# Shaping a minibinder against CyaY

The target is CyaY, a bacterial iron donor protein of the frataxin family. The site is a face of its β-sheet and the adjoining loops, where hydrophobic side chains lie among polar and charged ones.

Target sequence: MEAESQYFARAKEAFTRIEAAFDQIDVDVVDCERTTSDVITMLFLNGVKCVVNTQRPTQQIWVASNAQAWHFAWDESASKWLDPRREGSELFDTLTRIVVTNASLELEF

Starting binder, 74 residues: SRMKRELAGVNSDAIIREIKRLIRKGYSLEEIIEKVRAILARIYGLSEKEVEENRPTLDDYIEAQYIIALAEMQ

In silico complex, binder last:
Amino acid sequence: MEAESQYFARAKEAFTRIEAAFDQIDVDVVDCERTTSDVITMLFLNGVKCVVNTQRPTQQIWVASNAQAWHFAWDESASKWLDPRREGSELFDTLTRIVVTNASLELEF
Amino acid sequence: SRMKRELAGVNSDAIIREIKRLIRKGYSLEEIIEKVRAILARIYGLSEKEVEENRPTLDDYIEAQYIIALAEMQ
């Protein structure tokens, strides 16, 4: 499979997992919305946003929340989305921490 | 850091609006980081030394607002 096709499949899988994690969560606790095919936006009751965005030119998933940014790239050996600039932060662990911090809610992705 | 805590408490609407304006003008992410860093230095009264000491924190904040700006423009 070409690298670009693998990226799209993996990014789609990641976005599906994120959306599914919020299926049973009251929108008054956190409002998670797929705003476009490339964007998921979470709005927390405290006014904080978390934005998850595909970045096709770099084949990454970018995340912004709480004045911080992550650039997650697929790591073949770990089979995970990792950000080497952030000490190897993993995508779903990072989202878990953001949701705990802003909604006091432990989600499994 | 103290700068990280201050930036976490700021209302970013004006910064996001400026970033959108710069995106529409065709500036790259690197150019936008440079321009917005100068704006933040003025807002917070930062010396050149303080800007250098806080560059990673300032740039991370700007990049976060850039990601939000891109998402809102889609």
């Amino acid at each position: 499979m070409e690298a670009e096709s693998q990226y799209f499949a993996r990014a789609k899988e990641a976005f599906t997992r994120i959306e599914a994690a919020f299926d049973q969560i009251d929108v008054d606790v956190v409002d998670c919305e797929r705003t476009t095919s490339d964007v998921i936006t979470m709005l927390f009751l405290n006014g904080v946003k978390c934005v998850v965005n595909t970045q096709r030119p770099t084949q990454q998933i970018w995340v912004a929340s709480n004045a911080q940014a992550w650039h997650f790239a697929w790591d073949e050996s770990a089979s995970k989305w990792l950000d080497p600039r952030r000490e190897g932060s993993e995508l779903f662990d990072t989202l878990t921490r953001i949701v705990v911090t802003n909604a006091s809610l432990e989600l499994e992705f | 850091s103290r700068m990280k805590r201050e930036l976490a408490g700021v209302n970013s609407d004006a910064i996001i609006r400026e970033i959108k304006r710069l995106i529409r003008k065709g500036y790259s992410l690197e150019e936008i980081i440079e321009k917005v860093r100068a704006i933040l230095a003025r807002i917070y009264g930062l010396s050149e030394k303080e800007v250098e000491e806080n560059r990673p924190t300032l740039d991370d904040y700007i990049e976060a607002q850039y990601i939000i700006a891109l998402a809102e423009m889609q």

All structures and binding effects here are computed, not measured. Each step mutates the template, the best binder so far, and only predicted improvements carry forward.

## Helix 4 and the sheet

Does I68F improve binding, or is it a liability?

It improves predicted binding and joins the template. On the binder's helix 4, Ile68 touches only target Val51, while Phe68 also reaches target Lys49, Ala64 and Ser65. The broad ring probably covers this patch better. Binder Gln65 also gains a hydrogen bond to target Asn66's backbone.

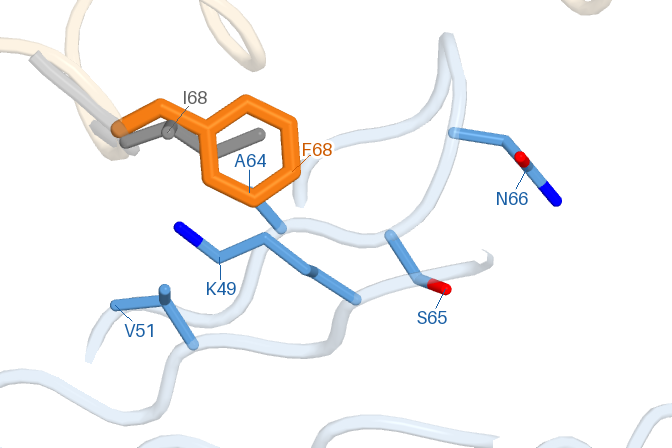
I68F, old side chain gray and new orange, with target Lys49, Val51, Ala64 and Ser65 in blue. Each close-up shows one of several predicted models, with close polar atoms joined by dashes; the description keeps to bonds found in a majority of the models.

Does the E63Y variant bind more tightly than the template?

No, predicted binding is weaker. Binder Glu63 hydrogen-bonds to target His71 and forms a salt bridge with target Arg85. Tyrosine trades both for packing against target Trp62 and His71, suggesting that an acid suits this spot better.

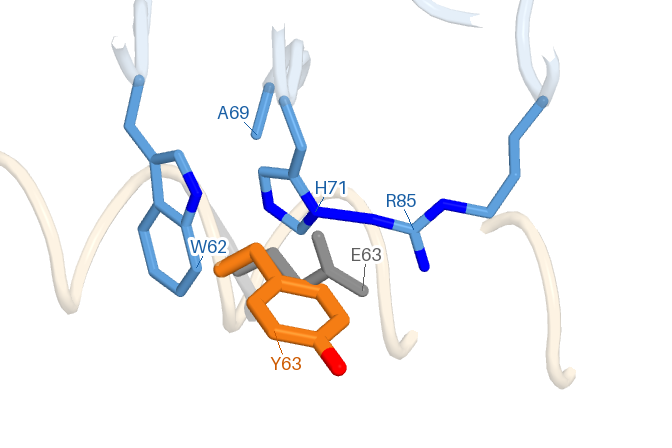
E63Y with target Trp62, His71 and Arg85.

Would L70K with Q74M bind less well than the template?

Yes, it is expected to. Binder Leu70 grazes target Asn53 and Gln55, whereas lysine finds no lasting partner. At the binder's tip, Met74 touches target Asp38 and Val39 but lacks glutamine's hydrogen bond to target Asn53. Either mutation could be responsible.

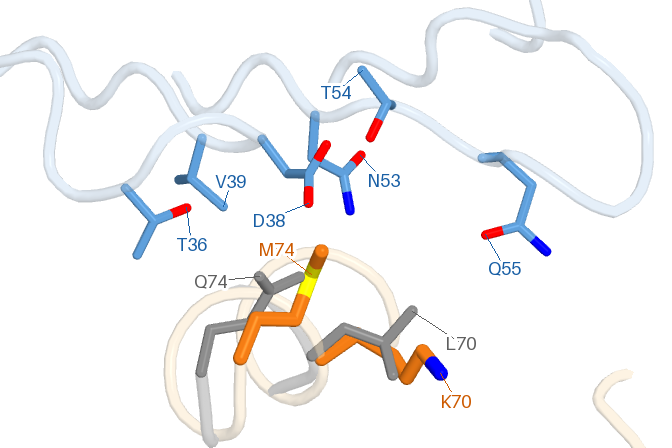
L70K and Q74M with target Asp38, Val39, Asn53 and Gln55.

## Along the target's loops

Do K25E and Q65R help binding or hinder it?

Neither, as modelled. Binder position 25, on helix 2, makes no steady target contact, and Arg65 keeps glutamine's bond to target Asn66's backbone. Some neighboring contacts disappear without evident cost.

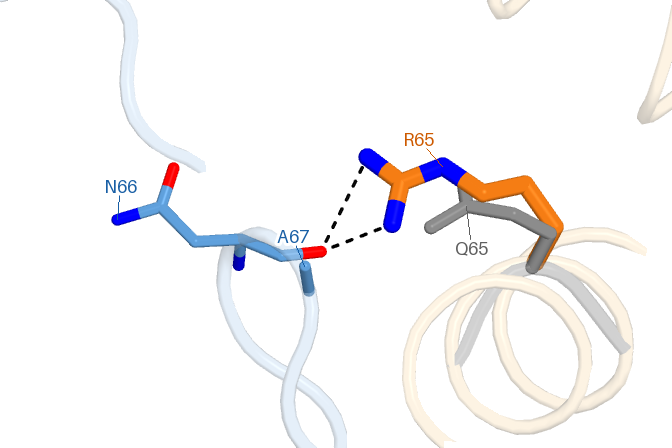
Q65R with target Asn66 and Ala67.

Do D60Y, E63K and Q74M together tighten binding?

No, predicted binding is far weaker, and no reliable pose emerges. Binder Asp60 and Glu63 pair with target Arg86 and Arg85 in the template. Removing both acids and adding a positive charge plausibly spoils that match, though Q74M may contribute.

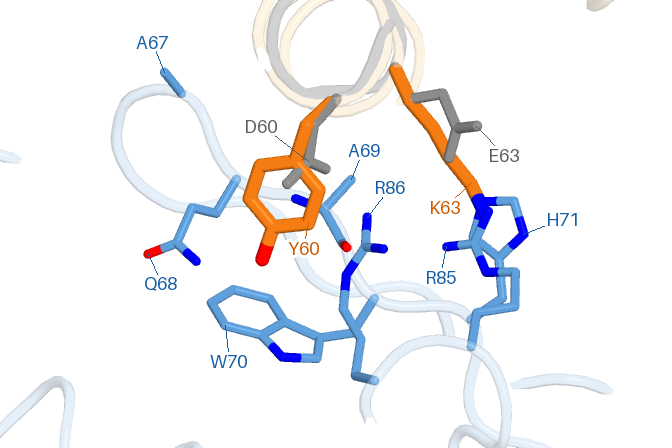
D60Y and E63K laid onto the template's pose, with target His71, Arg85 and Arg86.

Would Y44L with D60E bind less well?

No, it is predicted to bind better, and both mutations enter the template. Binder Glu60 keeps aspartate's contacts with target Gln68, Arg86 and the Ala69 backbone, and adds packing against that arginine. Its extra reach may help. Binder position 44, on helix 3, has no steady target contact, but its effect is not isolated.

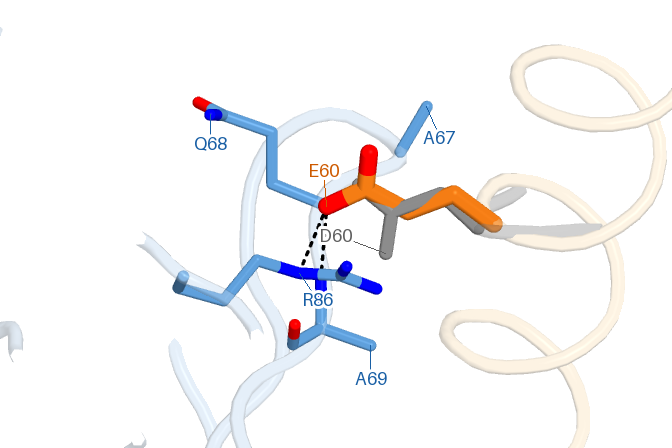
D60E with target Gln68, Ala69 and Arg86.

Are A64M, A71L and Q74N an improvement or a liability?

They are a large predicted liability, leaving the pose uncertain. In the template, binder Ala64 rests against target Ala67 and Gln68, and binder Ala71 against target Val39 and Val51. Larger side chains may not fit there.

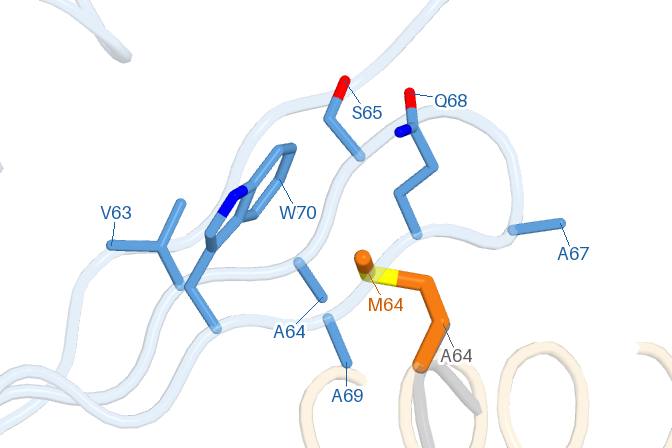
A64M laid onto the template's pose, with target Ala67, Gln68 and Ala69.

Does the variant with N11D, S12R and E63D bind more tightly?

Yes, by prediction, and it becomes the template. Binder Asp63 keeps the hydrogen bond to target His71 but loses glutamate's salt bridges to target Arg85 and Arg86, so those seem dispensable. Binder Arg12 brushes target Asn66, while binder Asp11 has no steady partner. Binder Gln65 regains its bond to target Asn66, lost when Y44L and D60E came in, and binder Ile67's backbone bonds to target Asn53. The helix may sit better, though no single mutation can be credited.

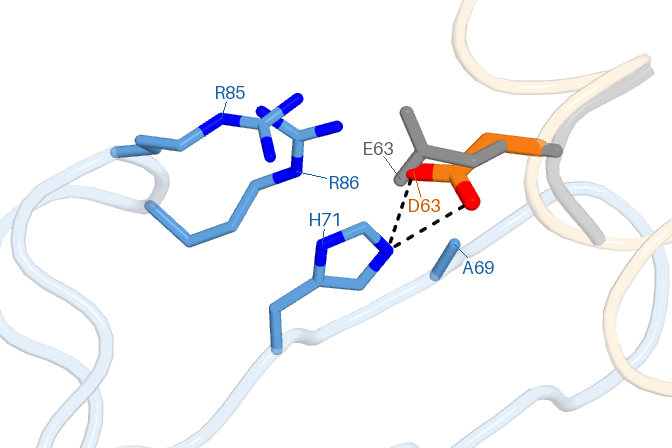
E63D with target Ala69, His71, Arg85 and Arg86.

## The middle of the interface

Would A64R bind less well than the template?

Yes, far less well in the prediction. Arginine keeps alanine's contacts and adds target Ala69, but the binder loses its hydrogen bonds to target Asn53 and Asn66, and its Tyr61 leaves target Ala67. The bulk probably displaces the helix.

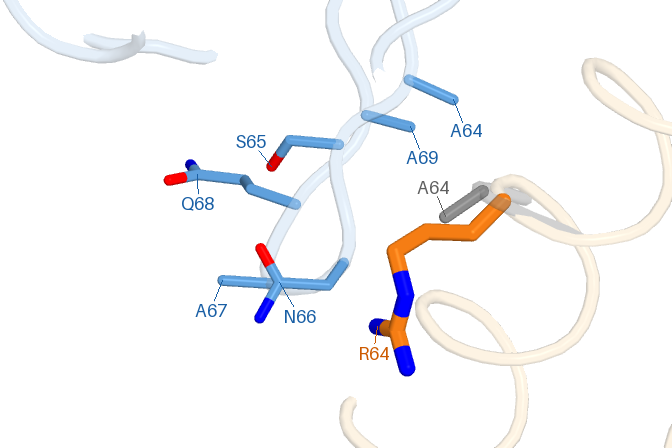
A64R with target Ala67, Gln68 and Ala69.

Do E60T, Y61V and A64R improve binding or harm it?

They greatly harm predicted binding, and no dependable pose remains. A64R is already damaging alone. The shorter side chains at binder positions 60 and 61 may also forfeit contacts with target Arg86 and Ala67.

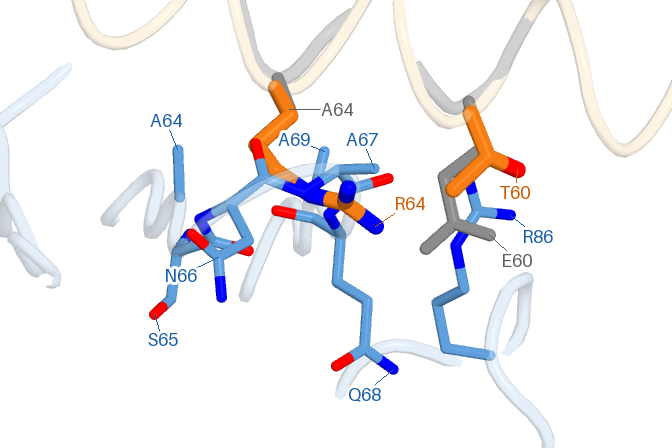
E60T and A64R laid onto the template's pose, with target Ala67, Gln68 and Arg86.

Does Y61R with I67T bind more tightly?

No, computed binding is weaker. Binder Arg61 still touches target Ala67. Binder Ile67 lies across target Trp62, Val63, Ala64 and Ala69, whereas threonine keeps only target Trp62 and Ala64 and loses the backbone bond to target Asn53. A smaller, polar residue probably fills this hydrophobic patch poorly.

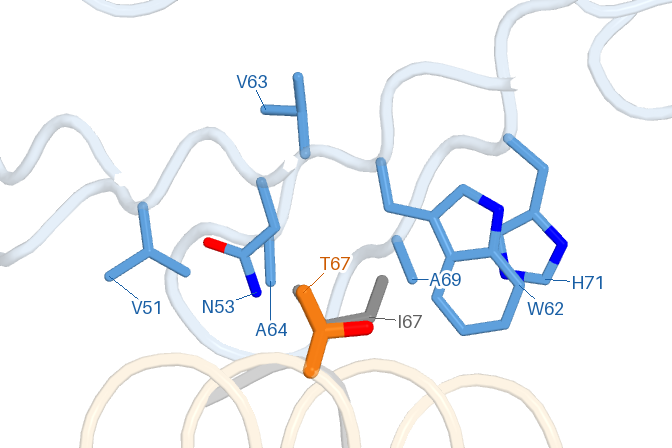
I67T with target Asn53, Trp62, Val63, Ala64 and Ala69.

Would F68L, L70T and A71N together weaken binding?

Yes, the predicted loss is large. Binder Leu68 retains only target Val51 among the ring's partners, binder Thr70 loses leucine's contact with target Trp62, and binder Asn71 sets a polar amide against target Val39 and Val51. Each plausibly erodes hydrophobic packing.

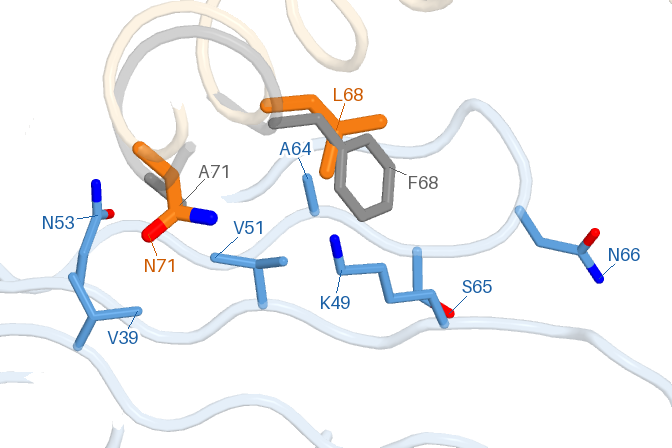
F68L and A71N with target Val39, Lys49 and Val51.

Are I67Y, F68E and Q74K an asset or a liability?

They are a severe predicted liability, with no trustworthy pose. Tyrosine may crowd the space binder Ile67 fills, and glutamate puts charge where binder Phe68 covers target Val51, but their separate effects are unknown.

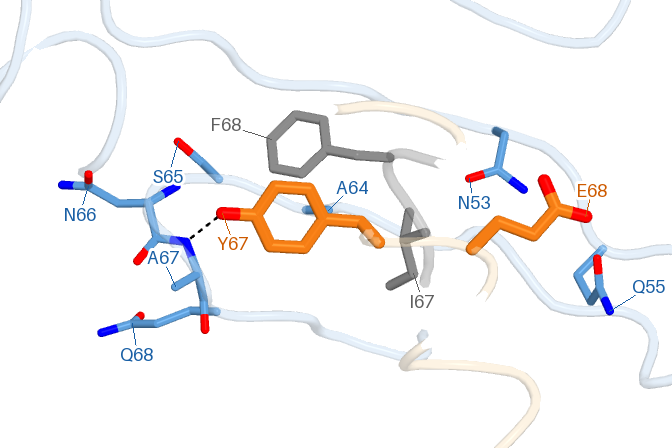
I67Y and F68E laid onto the template's pose, with target Asn53, Ala64 and Ser65.

Does A64N bind more tightly than the template?

No, modelled binding is far weaker. The binder adopts a different pose, in which its position 64 leaves target Ala67 and Gln68 to hydrogen-bond with target Lys49 and touch target Val51. Even asparagine appears too large or polar for the original seat.

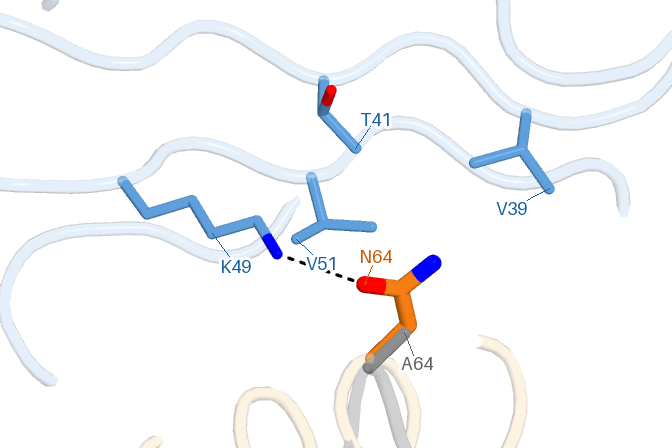
A64N with target Lys49 and Val51, the old binder laid onto the new pose.

## Around the target's Trp62 and His71

Would L29F bind less well?

No, it is expected to bind about as well, so leucine stays. On binder helix 3, Leu29 touches target Trp62. Phenylalanine also reaches target His71, but that added contact brings no evident benefit.

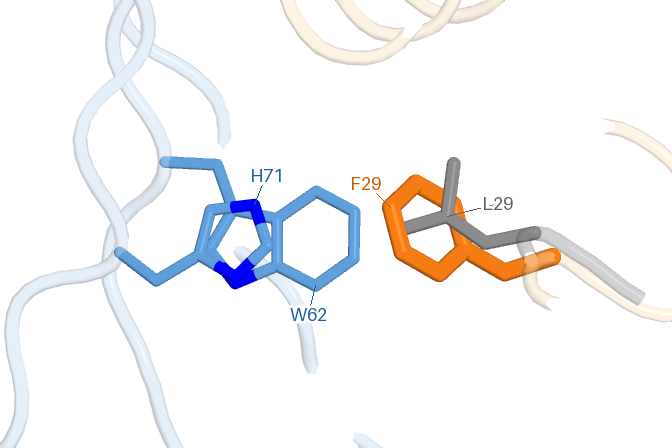
L29F with target Trp62 and His71.

Do L29H and A64G help or hurt?

They hurt predicted binding. Binder His29 still meets target Trp62, but binder Gly64 only skims the surface, losing alanine's packing against target Ala67 and Gln68. Glycine may leave a gap and loosen the helix, although histidine could share responsibility.

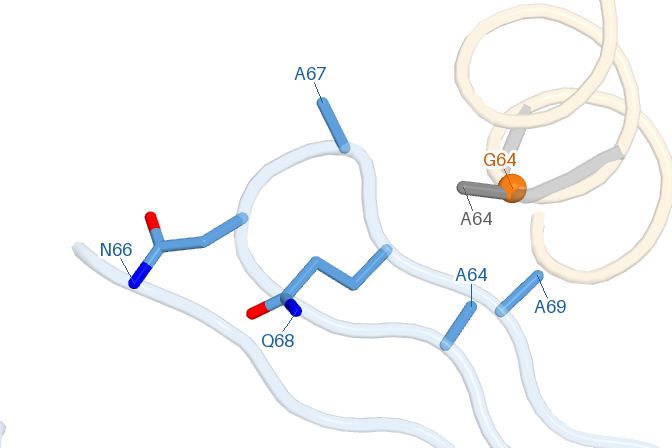
A64G with target Ala67, Gln68 and Ala69.

Does combining D63L, F68L and A71S tighten binding?

No, predicted binding is much weaker and the pose is unresolved. Binder Leu63's side chain cannot hydrogen-bond to target His71, and the other mutations probably reduce hydrophobic cover over target Val39 and Val51.

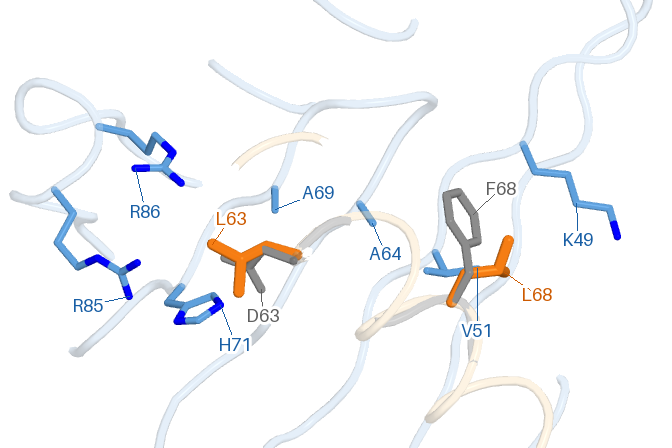
D63L and F68L laid onto the template's pose, with target Lys49, Val51 and His71.

Would the variant with R12S, E60D and D63E bind less well?

Yes, restoring these starting residues weakens predicted binding. Binder Asp60 keeps glutamate's partners, but binder Ser12 no longer brushes target Asn66, and binder Glu63 exchanges target Ala69 and His71 for a salt bridge with target Arg85. Hydrogen bonds to target Asn53 and Asn66 also vanish, suggesting that the helix's seating matters more than this bridge.

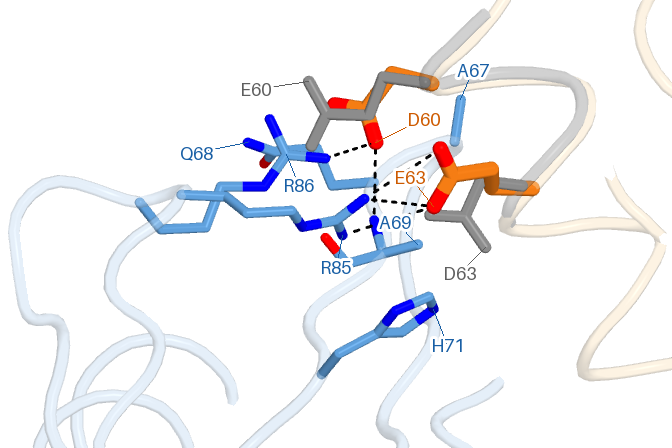
E60D and D63E with target Ala69, His71, Arg85 and Arg86.

## The whole interface

The best design carries N11D, S12R, Y44L, D60E, E63D and I68F. It is predicted to bind far better than the starting binder, with a confidently modelled interface.

Its sequence: SRMKRELAGVDRDAIIREIKRLIRKGYSLEEIIEKVRAILARILGLSEKEVEENRPTLDEYIDAQYIFALAEMQ

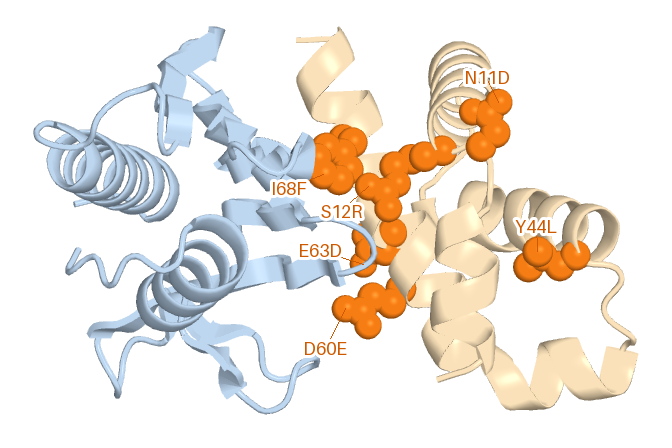
The final complex, target pale blue and binder pale orange, with side chains that differ from the start as orange spheres.

What does CyaY want from a binder?

The predictions favor a helix with a hydrophobic face on the sheet and acids toward the target's His71 and Arg86. On the binder, that means branched Ile67 and aromatic Phe68 at the center, with Leu29, Tyr66 and Leu70 gathered around target Trp62. Binder position 64 favors alanine, since arginine or asparagine alone costs heavily. Alanine also seems to suit binder position 71, and the preferred acids are binder Glu60 and Asp63, though these preferences come from combined mutations.

The predictions argue against bulk at binder position 64, polar residues on the hydrophobic face and loss of the acids. Extra contacts at one position appear to offer little if they cost the hydrogen bonds to target Asn53, Asn66 and His71.